# Fitting a minibinder to ATP synthase subunit delta

How should a binder cover a surface where oily and charged side chains sit side by side? That is the problem posed by this site on ATP synthase subunit delta from Weissella, whose helices mix leucines and alanines with acids, bases and a histidine. Burying a nonpolar group is usually favorable, while burying a charge means making up for the water it loses.

The target sequence: MAKLTSTTVGKRYAKALFELTQPEGTSDATLAELMTIADVFSENPDLMSVLTSVNIPEPDKQALLKSLTKDASALVQHLFDLVYENRRIADLPMIIQQYKVLVDRENEVVTAKVTTAIPLDDAQTARLSDKLKALFKAQTVVIENDVDPKIIGGVKIEANDRVLDGTISTKLANIRQSITD

The starting minibinder, 74 residues long: PSRRARRVYRRYVRKALRLAARSAIPQTPETIYERLRLNFLISYDDIAEQVGSDDTREEIFEHYEEAYREVAGE

All structures and binding effects here are computed estimates, with no experimental test behind them. Each candidate makes one swap in the current lead, which at first is the starting design.

## Helix 1 beside the target's L82 and E85

Swapping L to R at position 19 is predicted to diminish binding. The leucine rests against target L82 and E85. Arginine hydrogen bonds to target N86 and the E85 backbone, but leaves L82, and binder R22 loses its salt bridge to target E85. The new bonds apparently do not repay those losses.

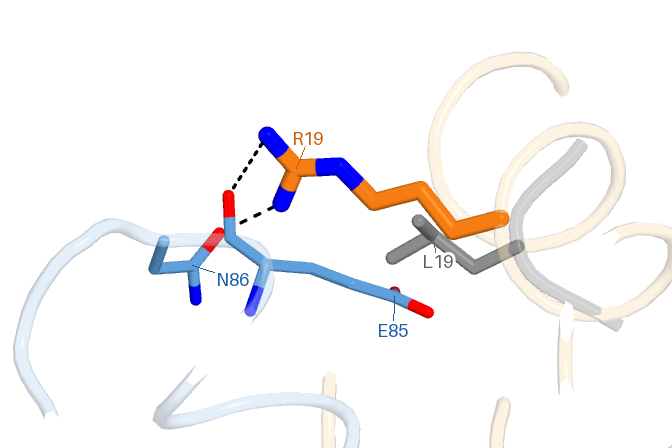
L to R at position 19 near target E85 and N86, with the old binder laid onto the new pose, the old side chain gray, the new one orange and target residues blue. Throughout, dashed lines are the polar contacts of just the one model drawn; a bond that most other predictions lack is treated as absent in the text.

## The middle of helix 2

With I to L at position 42, the predicted effect is strongly negative. Isoleucine touches target Y13, while leucine also reaches R12, A16 and L82. Meanwhile, the salt bridge from binder D46 to target R12 disappears. These side chains are isomers, so shape probably matters here.

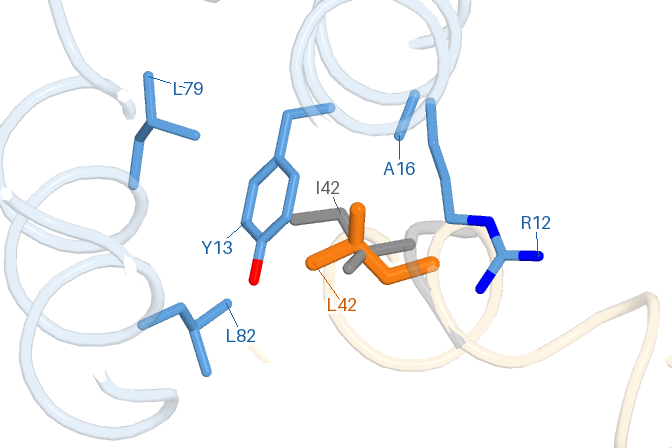
I to L at position 42, with target R12, Y13, A16 and L82.

The candidate carrying L to R at position 41 underperforms in silico. Arginine keeps leucine's contacts with target A16, E19 and L20 and forms a salt bridge with E19, while binder R37 gains one with target E24. The contacts alone do not explain the decline.

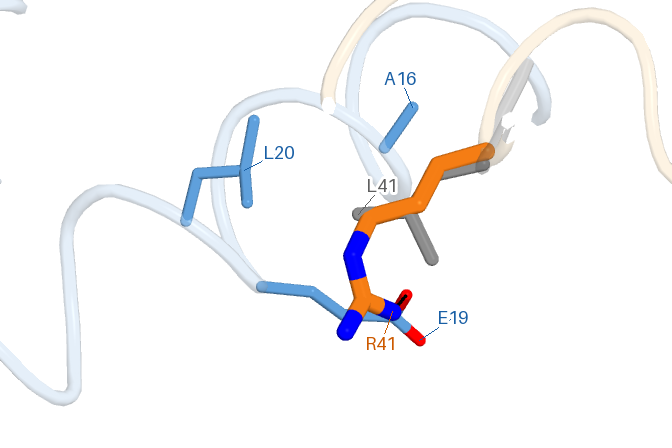
L to R at position 41, with target A16, E19 and L20.

Changing L to F at position 41 makes the design less likely to bind, by the model. Phenylalanine meets the same target residues as leucine: A16, E19 and L20. Leucine may simply fit this spot better than either a rigid ring or a long, charged chain.

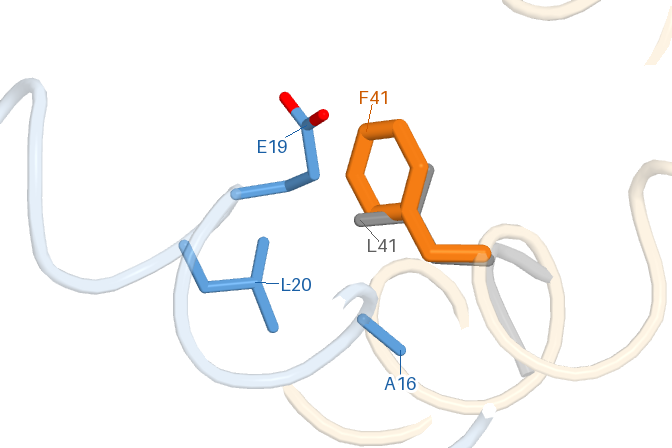
L to F at position 41, beside target A16, E19 and L20.

Next, L to N at position 38 is predicted to diminish binding sharply. Leucine nestles among target A16, L20, H78 and L79. With asparagine, the binder cannot be placed reliably, so there are no new contacts to interpret. A polar amide is probably a poor match for this largely nonpolar patch.

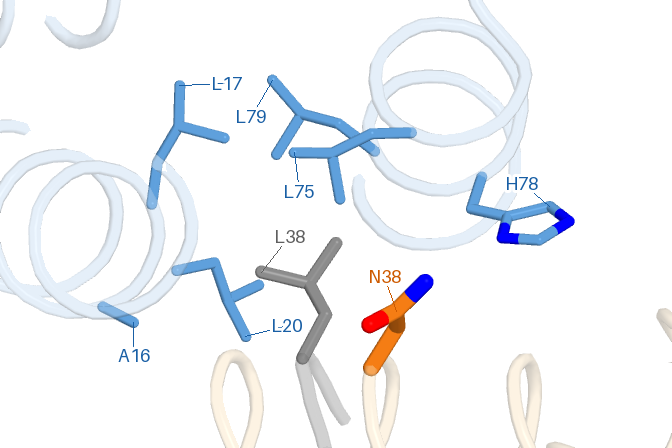
L to N at position 38, with target A16, L20, H78 and L79.

For G in the same place, the swap L to G at position 38, the predicted effect is strongly negative. Glycine removes the side chain that lay against the patch, and the binder's position is again uncertain. Together, these results suggest that L38 is a hydrophobic anchor.

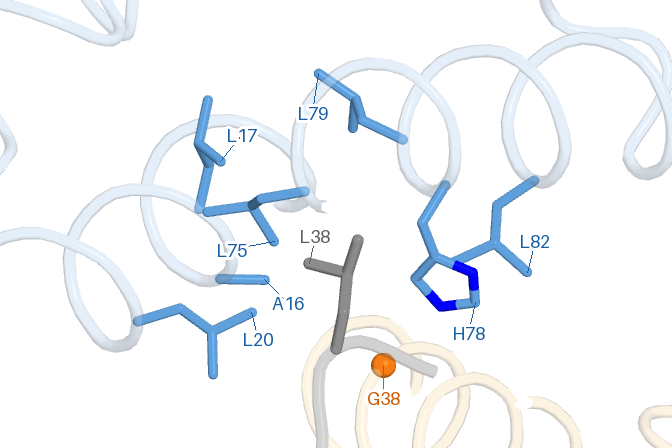
L to G at position 38, among target A16, L20, H78 and L79.

A swap of I to W at position 42 underperforms by a wide margin in silico. Tryptophan retains the contact with target Y13, adds R12 and L82, and makes a backbone hydrogen bond with R12. As with leucine, touching more of the target does not help, which hints that isoleucine's branching close to the backbone suits the space.

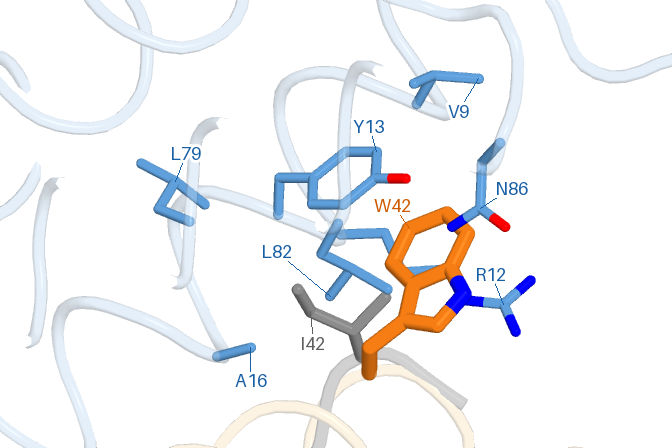
I to W at position 42, with target R12, Y13 and L82.

## Helix 1 and the adjoining loop

Going from L to V at position 19 is predicted to boost binding, and this candidate becomes the current lead. Valine preserves the contacts with target L82 and E85 and adds D81. A shorter nonpolar side chain may let the helices sit together more comfortably.

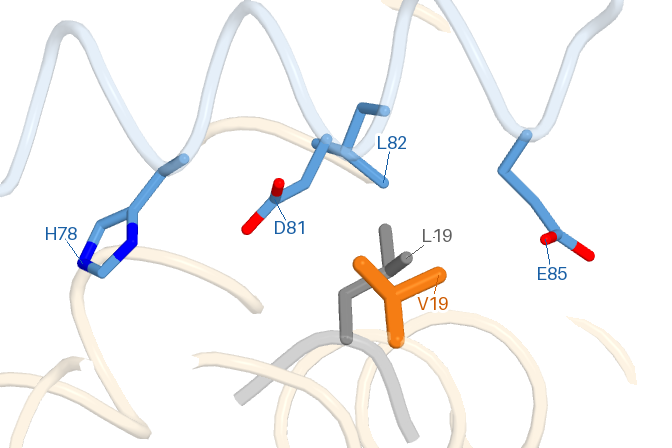
L to V at position 19, with target D81, L82 and E85.

In the loop, S to R at position 23 leaves predicted binding about the same. Serine only grazes target D81. Arginine forms a salt bridge with it, leans on target K66 and Q77, and hydrogen bonds to T69 and Q77. Binder I42 gains target L82, but binder I25 loses target Q77. The cost of ordering a flexible arginine may offset the gains, and serine stays.

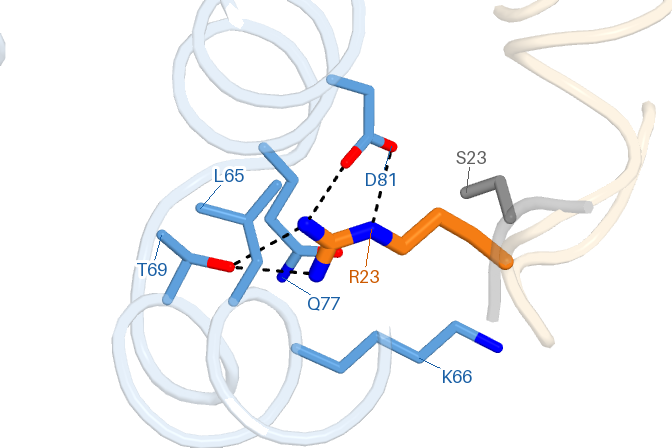
S to R at position 23, with target K66, T69, Q77 and D81.

The predicted effect of R to N at position 22 is roughly neutral. Arginine makes a salt bridge with target E85 and a backbone hydrogen bond with K66, whereas asparagine just brushes target Q62. Those bonds seem dispensable, although the current lead keeps R22.

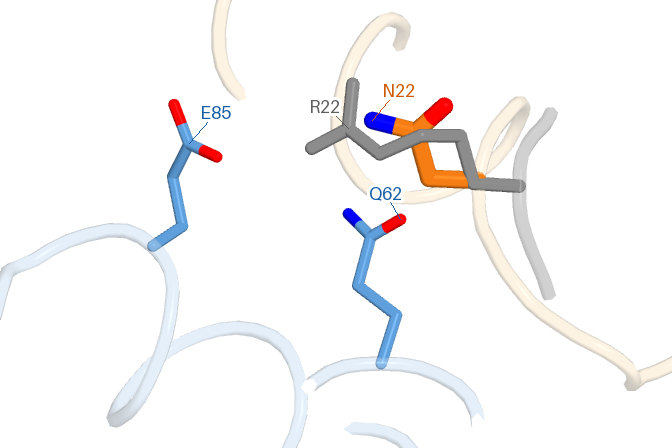
R to N at position 22, near target Q62 and E85.

## The acidic residues of helix 2

With E to V at position 34, the design is far less likely to bind, by the model. Glutamate lies against target L75 and H78 and hydrogen bonds to the histidine. The valine variant adopts a different pose, in which V34 meets target L82. The glutamate's directional bond may help set the binder's orientation.

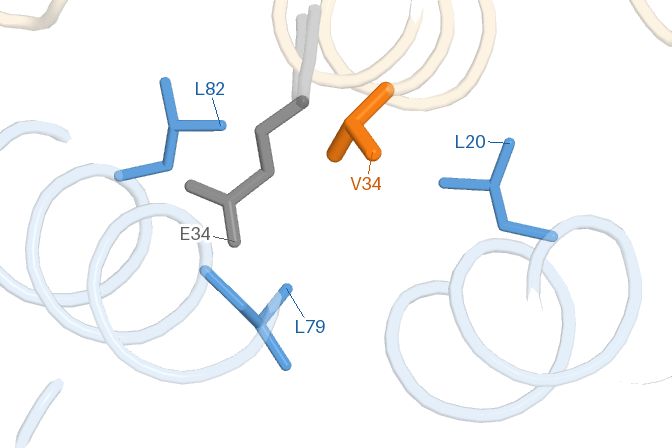
E to V at position 34, with the old binder laid onto the new pose beside target L20, L79 and L82.

Reversing a charge, E to K at position 49, makes little difference in silico and is not carried forward. Neither side chain has a lasting contact with the target, which likely explains the tolerance. A new backbone hydrogen bond between binder T31 and target H78 brings no evident benefit.

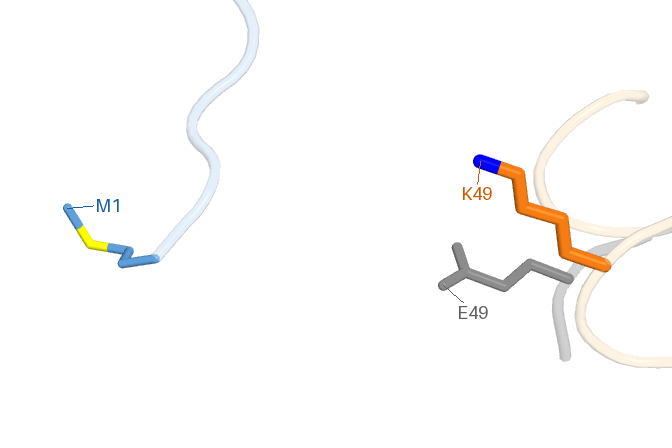
E to K at position 49, with target M1.

Another reversal, D to R at position 46, has a negative predicted effect. Aspartate forms a salt bridge with target R12, while arginine finds no stable partner. Charge probably matters here because, unlike at position 49, the acid is paired with the target.

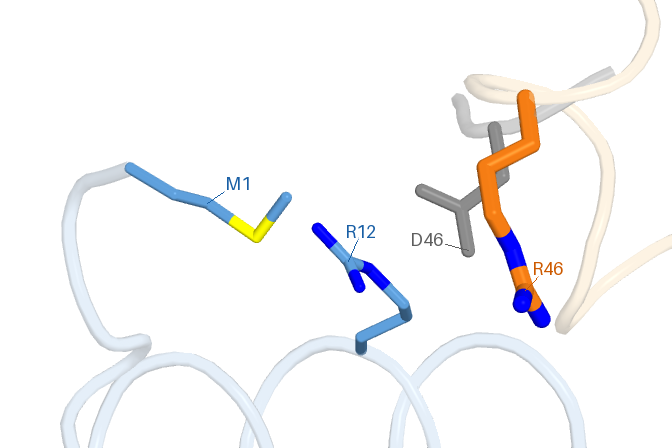
D to R at position 46, with target M1 and R12.

## Where helices 1 and 2 meet the target

The candidate with V to K at position 19 underperforms the current lead in silico. Lysine trades valine's packing against target D81, L82 and E85 for a hydrogen bond to N86. Nearby, binder I25 moves from target A74 to D81, binder E34 loses target L75, and binder R35 gains target L82. As with arginine, a long cation seems a poor substitute for compact packing.

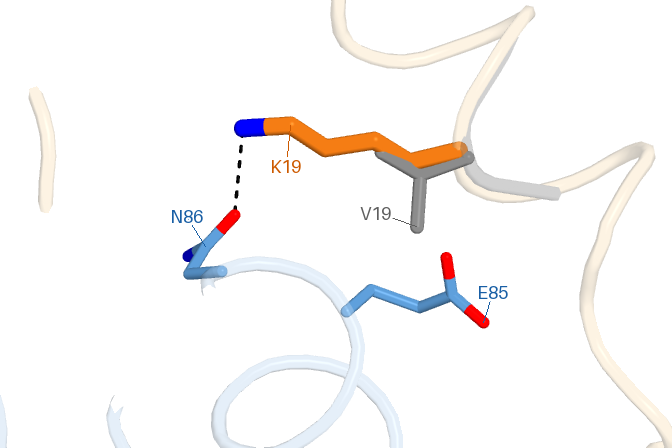
V to K at position 19, with the old binder laid onto the new pose beside target E85 and N86.

Swapping R to L at position 35 is predicted to boost binding greatly, so L35 joins V19 in the current lead. On helix 2, the arginine touches and hydrogen bonds to target H78 and forms a salt bridge with D81. Leucine gives up those bonds and settles against target H78 and L82, and binder I42 now reaches that L82 too. Covering this nonpolar surface may be worth more than the polar bonds.

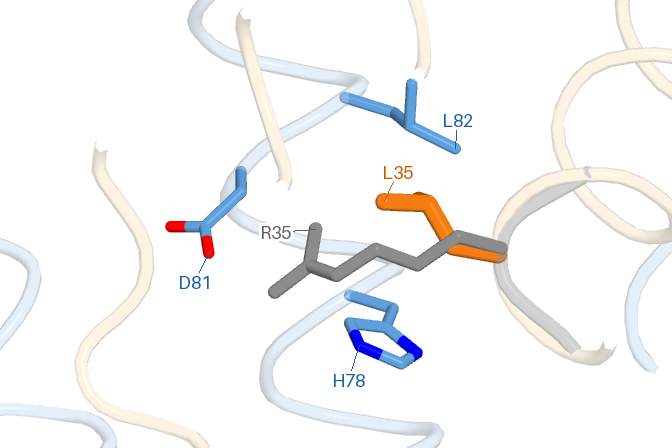
R to L at position 35, with target H78, D81 and L82.

The same exchange nearby, R to L at position 37, has a strongly negative predicted effect. Both side chains touch target L20, but the pose shifts. Binder I25, Y33 and L38 gain contacts with target L82, L20 and L17, respectively. On helix 1, binder K15 loses target E85 and N86, and binder R18 loses its salt bridge to that E85. The shift appears to add packing at the expense of helix 1.

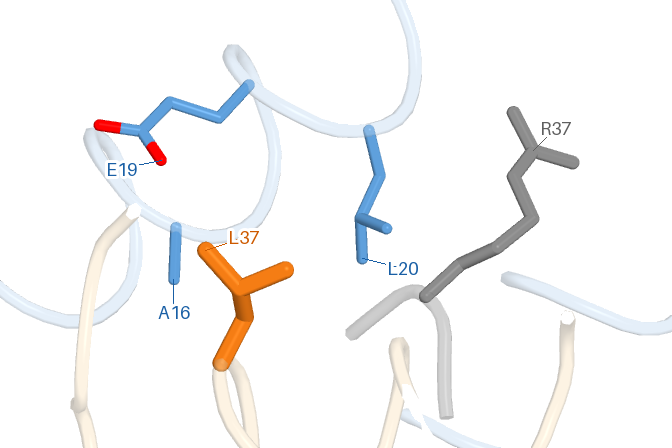
R to L at position 37, with the old binder laid onto the new pose beside target A16, E19 and L20.

Changing L to Y at position 35 makes the design much less likely to bind, by the model. Both residues contact target H78 and L82, so the partners give no explanation. Tyrosine's larger ring and polar hydroxyl may be harder to accommodate.

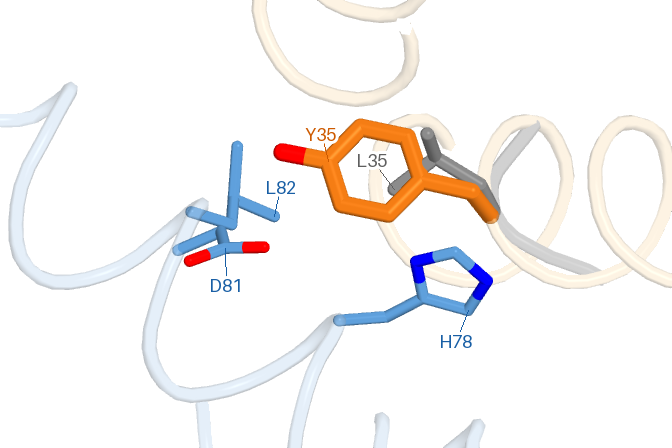
L to Y at position 35, beside target H78, D81 and L82.

## What this target wants

The best design combines L to V at position 19 with R to L at position 35. It far outperforms the start in silico, and its interface is predicted with confidence.

Its sequence: PSRRARRVYRRYVRKALRVAARSAIPQTPETIYELLRLNFLISYDDIAEQVGSDDTREEIFEHYEEAYREVAGE

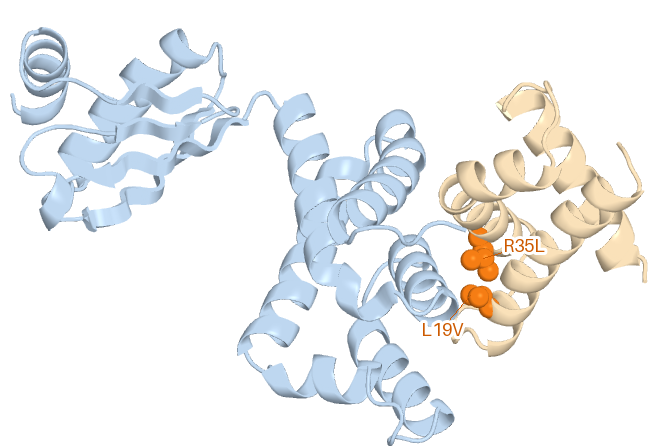
The final complex, with the target pale blue, the binder pale orange and the changed binder side chains, V19 and L35, as orange spheres.

The predictions favor an aliphatic center with closely matched shapes. Binder L38 covers the patch around target A16, L20 and L79, flanked by binder L41 and I42, while binder V19 and L35 close around target L82. Among the residues tried, the model prefers leucine at 35, 38 and 41, isoleucine at 42 and valine at 19.

Around that center, the predictions favor keeping particular polar residues: glutamate at 34 for target H78, aspartate at 46 for target R12, and arginine at 37, which may help preserve the pose. Binder positions 22, 23 and 49 tolerate the swaps tried.

The model disfavors aromatic rings at 35, 41 and 42, long cations at 19, 35, 41 and 46, and asparagine or glycine at 38. At this site, a well-fitted nonpolar side chain in the center tends to do more for predicted binding than an extra salt bridge or hydrogen bond.